# Designing a nanobody against a Sulfolobales protein

The target is a dinitrogenase iron-molybdenum cofactor biosynthesis domain-containing protein from Sulfolobales.

Target sequence: MRIAIPVTNGYVEGPGEALKVQIYEVEGQEYKLIEEYENPALKAMAVRGAHMLKSAIDRGVNAVIVAEMGPPGLRLLQNYKIKAYLAEGLDVKTAIEKFIKGELPELIKPTHEEHHHHHHYY

Starting nanobody, numbered sequentially like the target: EVQLVESGGGLVQPGGSLRLSCAASGFPFKRFSIAWFRQAPGKEREGVSGIRLSDGSTYYADSVKGRFTISSDNAKNTVYLQMNSLRPEDTAVYYCARRSSGRFGILNVDRYVYWGKGTLVTVSS

A model of the two together, with the target as the first chain:
Amino acid sequence: MRIAIPVTNGYVEGPGEALKVQIYEVEGQEYKLIEEYENPALKAMAVRGAHMLKSAIDRGVNAVIVAEMGPPGLRLLQNYKIKAYLAEGLDVKTAIEKFIKGELPELIKPTHEEHHHHHHYY
Amino acid sequence: EVQLVESGGGLVQPGGSLRLSCAASGFPFKRFSIAWFRQAPGKEREGVSGIRLSDGSTYYADSVKGRFTISSDNAKNTVYLQMNSLRPEDTAVYYCARRSSGRFGILNVDRYVYWGKGTLVTVSS
């Protein structure tokens, strides 16, 4: 199966925050990095996390491992029947190993709220 | 269990200084971002200053730039807010909060899930 992980300096981050996106092929207890690319979220003006997630969807991933997930990103993944897993504060190796063992919690709701204020947060 | 405990609040005259502390436990400290928020009576909670602990990057609201300094002591898992040149409008309850490591919207209250109970700062003649 294929998984996407937003990564900065070897650590899992939010899809809107990380510098890079890593795509892994996972089979049984083994995993291999098959692609790493610049996170398109960093060039987006809004809904940054969704830009990263769309790039992973286009690469045929079955799951994502993230450090946080907002409501727009989670809705996007649900529409594509892609599961999200939480790996807060973990390096990539630890996160993938826990994922393989079924030890990462599945995200069925966002990790933070979305408020419609007049303030801008760019 | 994630815990954030603020201390160092008190009564101070205008132009005075205070140092707030946020003692953190229950998570890998350097892999997260911590920020100070404040809430004055009748106002909404607003971001004051934040730090991305993974690389030491700091962030300030325009209203506190040049007066407040955020820092950390990683050995003590503690974040500090040095508040100088205090004004009556700085009167508020100050909260520290934690989120996943990040830099976008670091002062946006909506991005924070874990909060301390707050410490009161009063700046009055």

All structures and binding effects described here are predicted by computation, not measured in a laboratory.

## Mutant 1: F104L

Suppose someone swaps F104L into the starting nanobody. Is that an upgrade for binding?

Result: No, it is predicted to be a large downgrade. In CDR3, the binder's F104 rests against target E17, L42 and R48, and its backbone hydrogen-bonds to E17. With leucine, the complex cannot be modelled reliably. Leucine is also hydrophobic, so the site probably needs the ring's broad, flat surface. F104 stays.

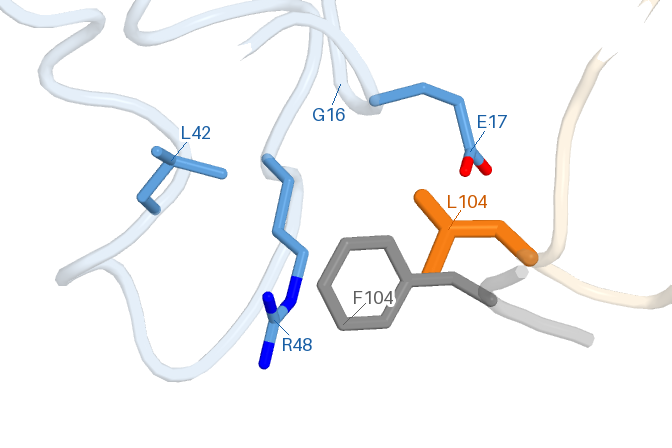
F104L beside target G16, E17, L42 and R48, with the old side chain gray, the new one orange and target residues blue. These views use one predicted model apiece and draw its polar contacts as dashes; the text follows the consensus of the predictions, so the two can differ.

## Mutant 2: G105D

Should G105D be a priority when choosing which binders to make?

Result: Yes, predicted binding rises. The binder's G105, in CDR3, has no lasting target contact, whereas aspartate grazes target R48. Attraction between these opposite charges may help, although no salt bridge appears. Binder D110 also comes near the like-charged target E113, yet the balance remains favorable. This mutant becomes the working design.

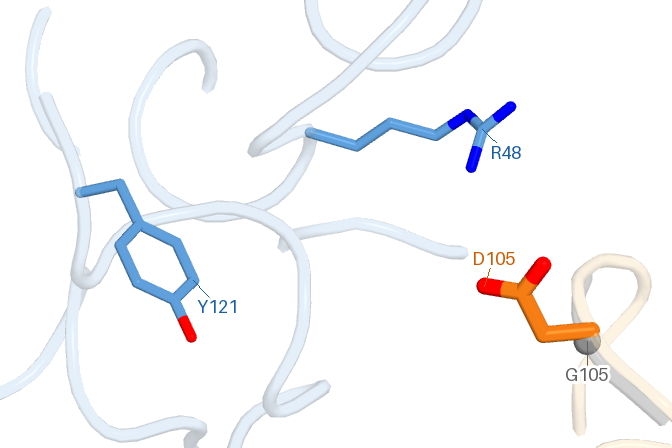
G105D with target R48 and Y121.

## Mutant 3: F32K

Does F32K leave the nanobody binding better or worse than the working design?

Result: Far worse, by prediction. The binder's F32, in CDR1, lies against target E88 and G89, and the lysine mutant has no dependable placement on the target. A positive charge might seem to suit E88, but it apparently cannot substitute for a ring covering this loop. F32 is kept.

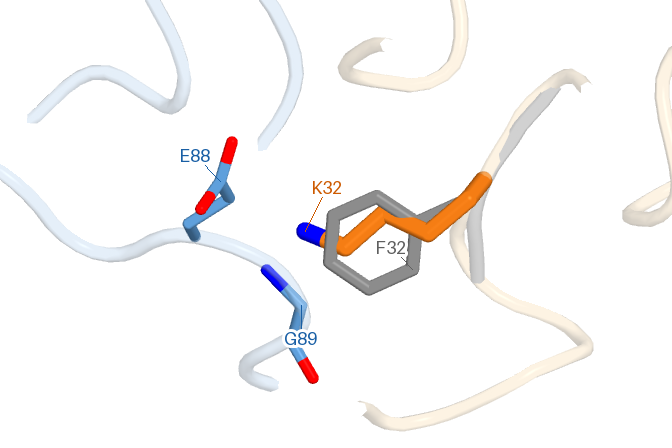
F32K laid onto the earlier design's pose, with target E88 and G89.

## Mutant 4: R99Y

How would you characterise the binding outcome of R99Y?

Result: Predicted binding is severely impaired. The binder's R99, in CDR3, forms salt bridges with target E17 and E68. Neutral tyrosine can make neither, and no trustworthy binding arrangement emerges. This acidic patch seems to need arginine's charge and reach, so R99 remains.

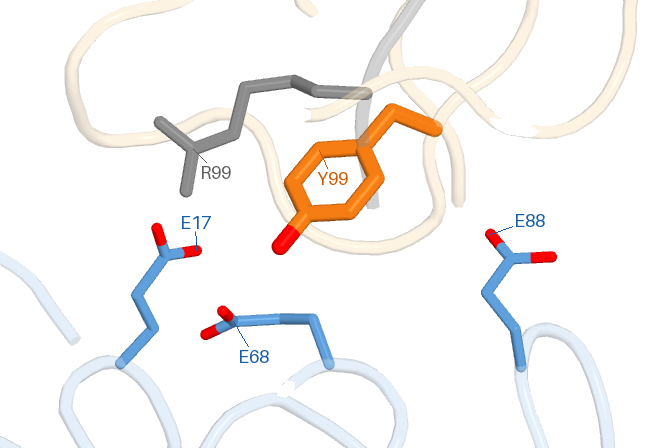
R99Y with target E17, E68 and E88.

## Mutant 5: R31G+S100N+V113K

What happens to binding when the nanobody carries R31G+S100N+V113K?

Result: Binding is expected to improve. In CDR1, binder R31 lies against target Y11 and G89, which glycine only brushes. In CDR3, N100 keeps serine's hydrogen bonds to target E88 and the A67 backbone but loses its packing against A67 and E68. Binder K113 gives up valine's contact with target H112.

The binder also shifts. Its K30 now meets target Y11, R52 hydrogen-bonds to the target's E17 backbone, and the S54 backbone bonds to target N9. Binder R98 and R99 lose their salt bridges to E88 and E68, respectively, and binder R103 loses a hydrogen bond to the E17 backbone. The new seating may explain the gain, but no single replacement can take the credit. All three enter the working design.

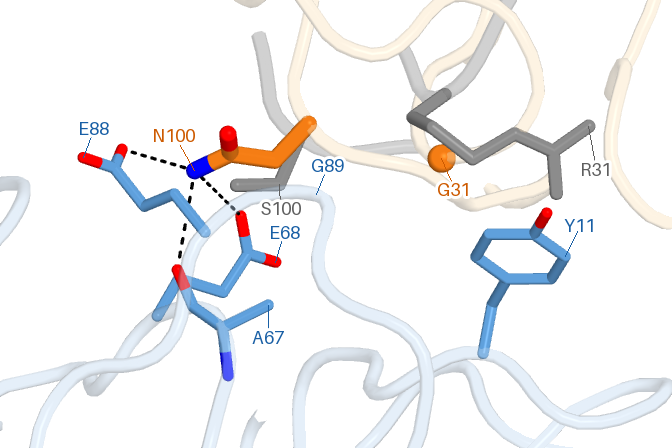
S100N and R31G with target Y11, A67, E68, E88 and G89.

## Mutant 6: F32V

Does binding get worse or better with F32V?

Result: Much worse, according to the prediction. The binder's F32 still covers target E88 and G89, while valine makes no consistent contact. A new hydrogen bond from binder S54 to target E13 does not compensate. Valine is hydrophobic but probably too short to reach the loop, and it is dropped.

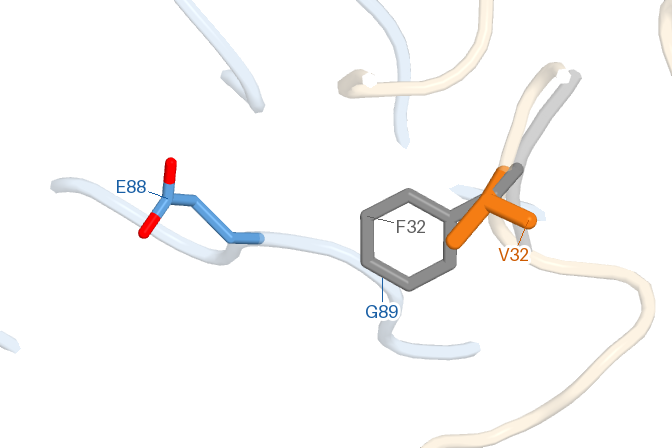
F32V with target E88 and G89.

## Mutant 7: G31L+D55T+F104Y

Would swapping in G31L+D55T+F104Y be an upgrade?

Result: No, the prediction is a steep downgrade. In the working design, G31 skims target Y11 and G89, D55 in CDR2 touches target T8, and F104 sits against target E17, L42 and R48. The mutant cannot be placed with confidence. Added bulk at 31, lost charge at 55 or the extra hydroxyl at 104 could each be responsible. Their effects cannot be separated, and none is carried forward.

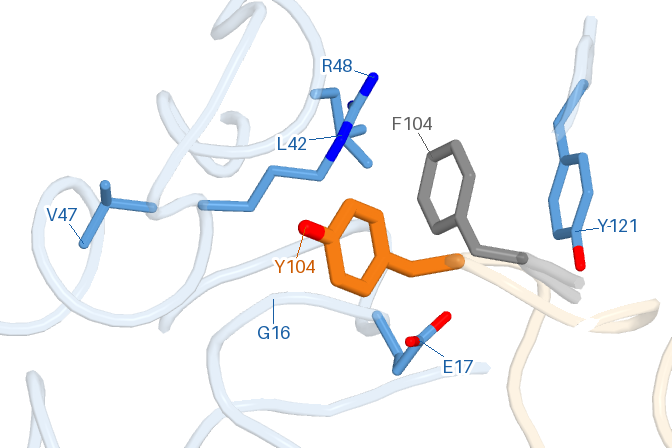
F104Y with target residues including E17, L42, V47 and R48.

## Mutant 8: D110S

Does D110S deserve priority among the binders to make?

Result: Not particularly, since predicted binding is about unchanged. By this stage the binder's D110, in CDR3, has no persistent target contact, and serine only just reaches target H117. The position appears peripheral, with its charge mattering little. The working design keeps D110.

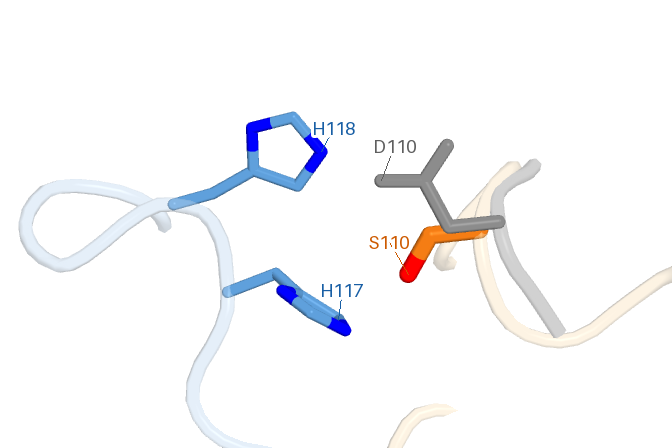
D110S with target H117 and H118.

## Mutant 9: R99K+S101T+R103F

Compared with the working design, does R99K+S101T+R103F bind better or worse?

Result: It is predicted to bind far worse. All three positions lie in CDR3. Binder R99 forms a salt bridge with target E17, S101 nestles against and hydrogen-bonds to target E13, and the R103 backbone bonds to E17. The mutant yields no reliable complex. Shortening one basic side chain, removing another charge and adding a branch at 101 may disturb the fit to this acidic loop, but the individual effects are unresolved. The set is discarded.

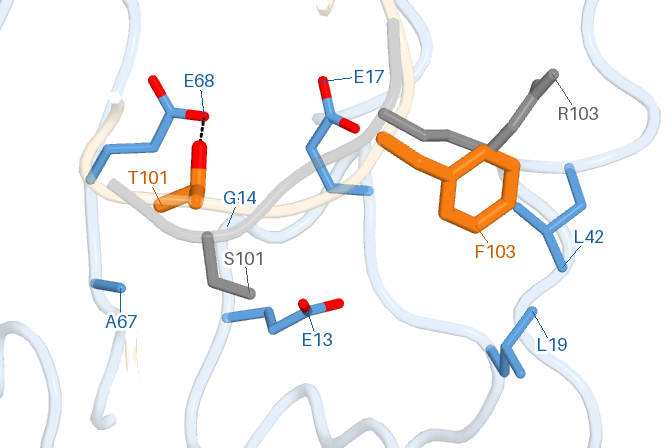
S101T and R103F with target residues including E13, G14, E17 and L19.

## Mutant 10: R99K

How is the binding outcome of R99K alone best described?

Result: Modelled binding is impaired. Lysine preserves the salt bridge to target E17, but binder R111 loses its own bridge to that residue. Charge alone thus seems insufficient, and arginine's longer, forked side chain may help organize both bridges. The loss is milder than in mutant 9, suggesting that S101T, R103F or both add to the harm there. R99 stays.

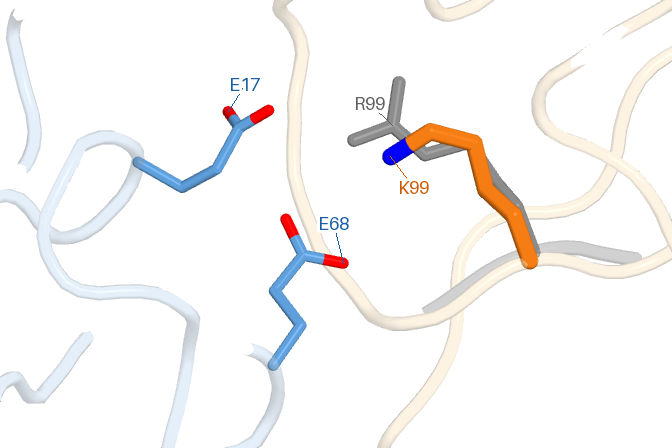
R99K with target E17 and E68.

## Mutant 11: F104K

What becomes of binding when the nanobody carries F104K?

Result: Predicted binding deteriorates sharply. Lysine keeps the backbone hydrogen bond to target E17 and gains a salt bridge with target E114, but loses the ring's packing against E17, L42 and R48. Binder R99 loses its bridge to E17, N100 loses its hydrogen bonds to target A67 and E88, and binder R103 approaches the like-charged R48.

New contacts from binder S54 to target E13 and from N100 to E88 do not make up the difference. Taken with F104L, this suggests that the ring anchors the surrounding CDR3 contacts. F104 is retained.

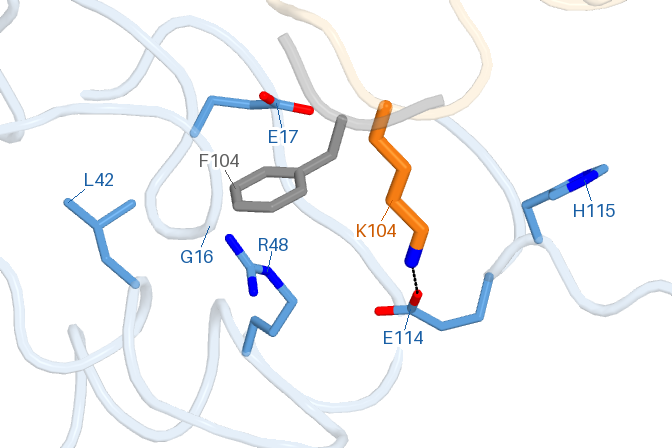
F104K with target residues including E17, L42, R48 and E114.

## Mutant 12: F32S

Is binding worse or better with the F32S mutant?

Result: Worse, the modelling indicates. Serine loses the ring's contacts with target E88 and G89, although binder N100 now leans against E88. Again, a short side chain seems unable to cover the loop. The contacts do not clearly explain why serine costs less than valine. The working design keeps F32.

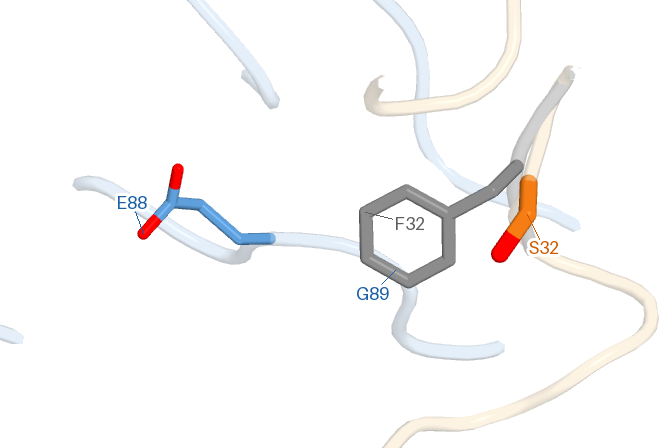
F32S with target E88 and G89.

## Mutant 13: S33I

Suppose S33I is swapped in. Is that an upgrade?

Result: Yes, it is a predicted upgrade. Neither serine nor isoleucine at this CDR1 position holds a contact with the target, but the binder settles differently. Its S54 trades a backbone hydrogen bond to target N9 for a side-chain one, D55 also bonds to N9, and N100 fits against target A67. Binder R52 loses its salt bridge to target E13 and its bond to the E17 backbone.

The effect is presumably indirect, with the larger hydrophobic side chain perhaps adjusting how the binder's loops sit together. S33I joins the working design.

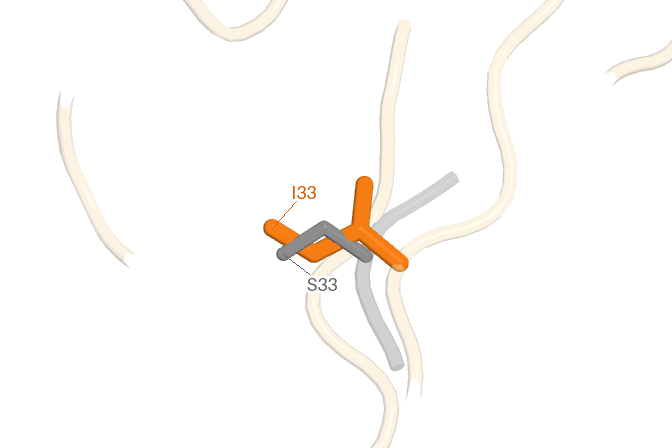
S33I, with no target residue close enough to be drawn.

## Mutant 14: F32D

Should F32D be prioritized for making?

Result: No, predicted binding falls steeply. The ring's contacts with target E88 and G89 give way to a complex that cannot be modelled dependably. Aspartate is short, and its charge probably repels E88. Like lysine, valine and serine, it lacks the broad surface this position seems to need. F32 stays.

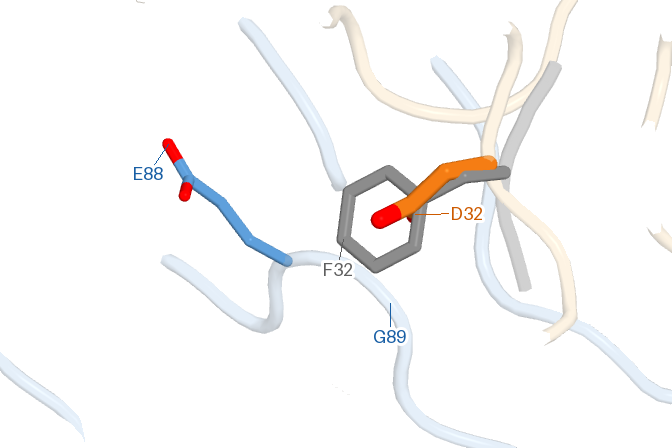
F32D with target E88 and G89.

## Mutant 15: G31Y

Does G31Y leave binding better or worse than in the working design?

Result: Far worse, as computed. Tyrosine presses against target Y11 and G89, which glycine hardly reaches, but the binder moves. Its F32 loses contact with target E88, and S54 loses both its hydrogen bond to target N9 and its contact with Y11. Bulk here seems to gain local contact at the expense of the wider fit, which may also apply to G31L in mutant 7. G31 is kept.

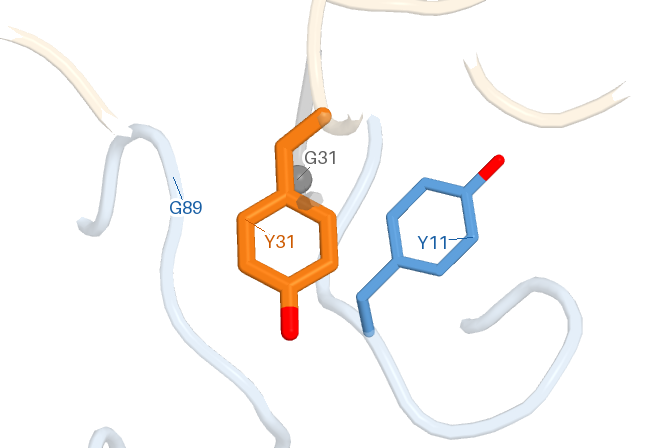
G31Y with target Y11 and G89.

## The final design

The best design is mutant 13, carrying R31G+S33I+S100N+G105D+V113K. Its interface is modelled with confidence, and it is predicted to bind far better than the starting nanobody.

Final sequence: EVQLVESGGGLVQPGGSLRLSCAASGFPFKGFIIAWFRQAPGKEREGVSGIRLSDGSTYYADSVKGRFTISSDNAKNTVYLQMNSLRPEDTAVYYCARRNSGRFDILNVDRYKYWGKGTLVTVSS

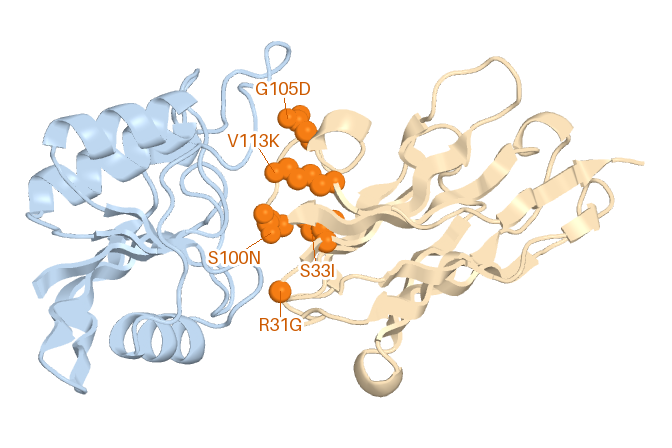
The whole final complex, with the target pale blue, the binder pale orange and side chains that differ from the start shown as orange spheres.

## What this target wants from a binder

The predictions favor phenylalanine at two binder positions: 104, against target E17, L42 and R48, and 32, against target E88 and G89. They favor arginine at 99, which bridges to target E17 alongside binder R111, itself also paired with target E68.

Hydrogen bonds surround these anchors. Binder N100 engages target A67, E68 and E88, S101 and the G102 backbone engage E13, and the R103 and F104 backbones hold E17. Binder S54 and D55 bond to target N9, and K113 to the target's T111 backbone, while binder K30 and S54 rest against target Y11. Most of these supporting residues are not tested individually.

The predictions also favor aspartate at binder position 105, near target R48, and isoleucine at 33, while 110 accepts aspartate or serine. They argue against smaller or charged substitutes for either phenylalanine, against lysine or tyrosine at 99, and against a bulky ring in place of G31. A new contact is expected to help little if it unsettles the rest of the interface.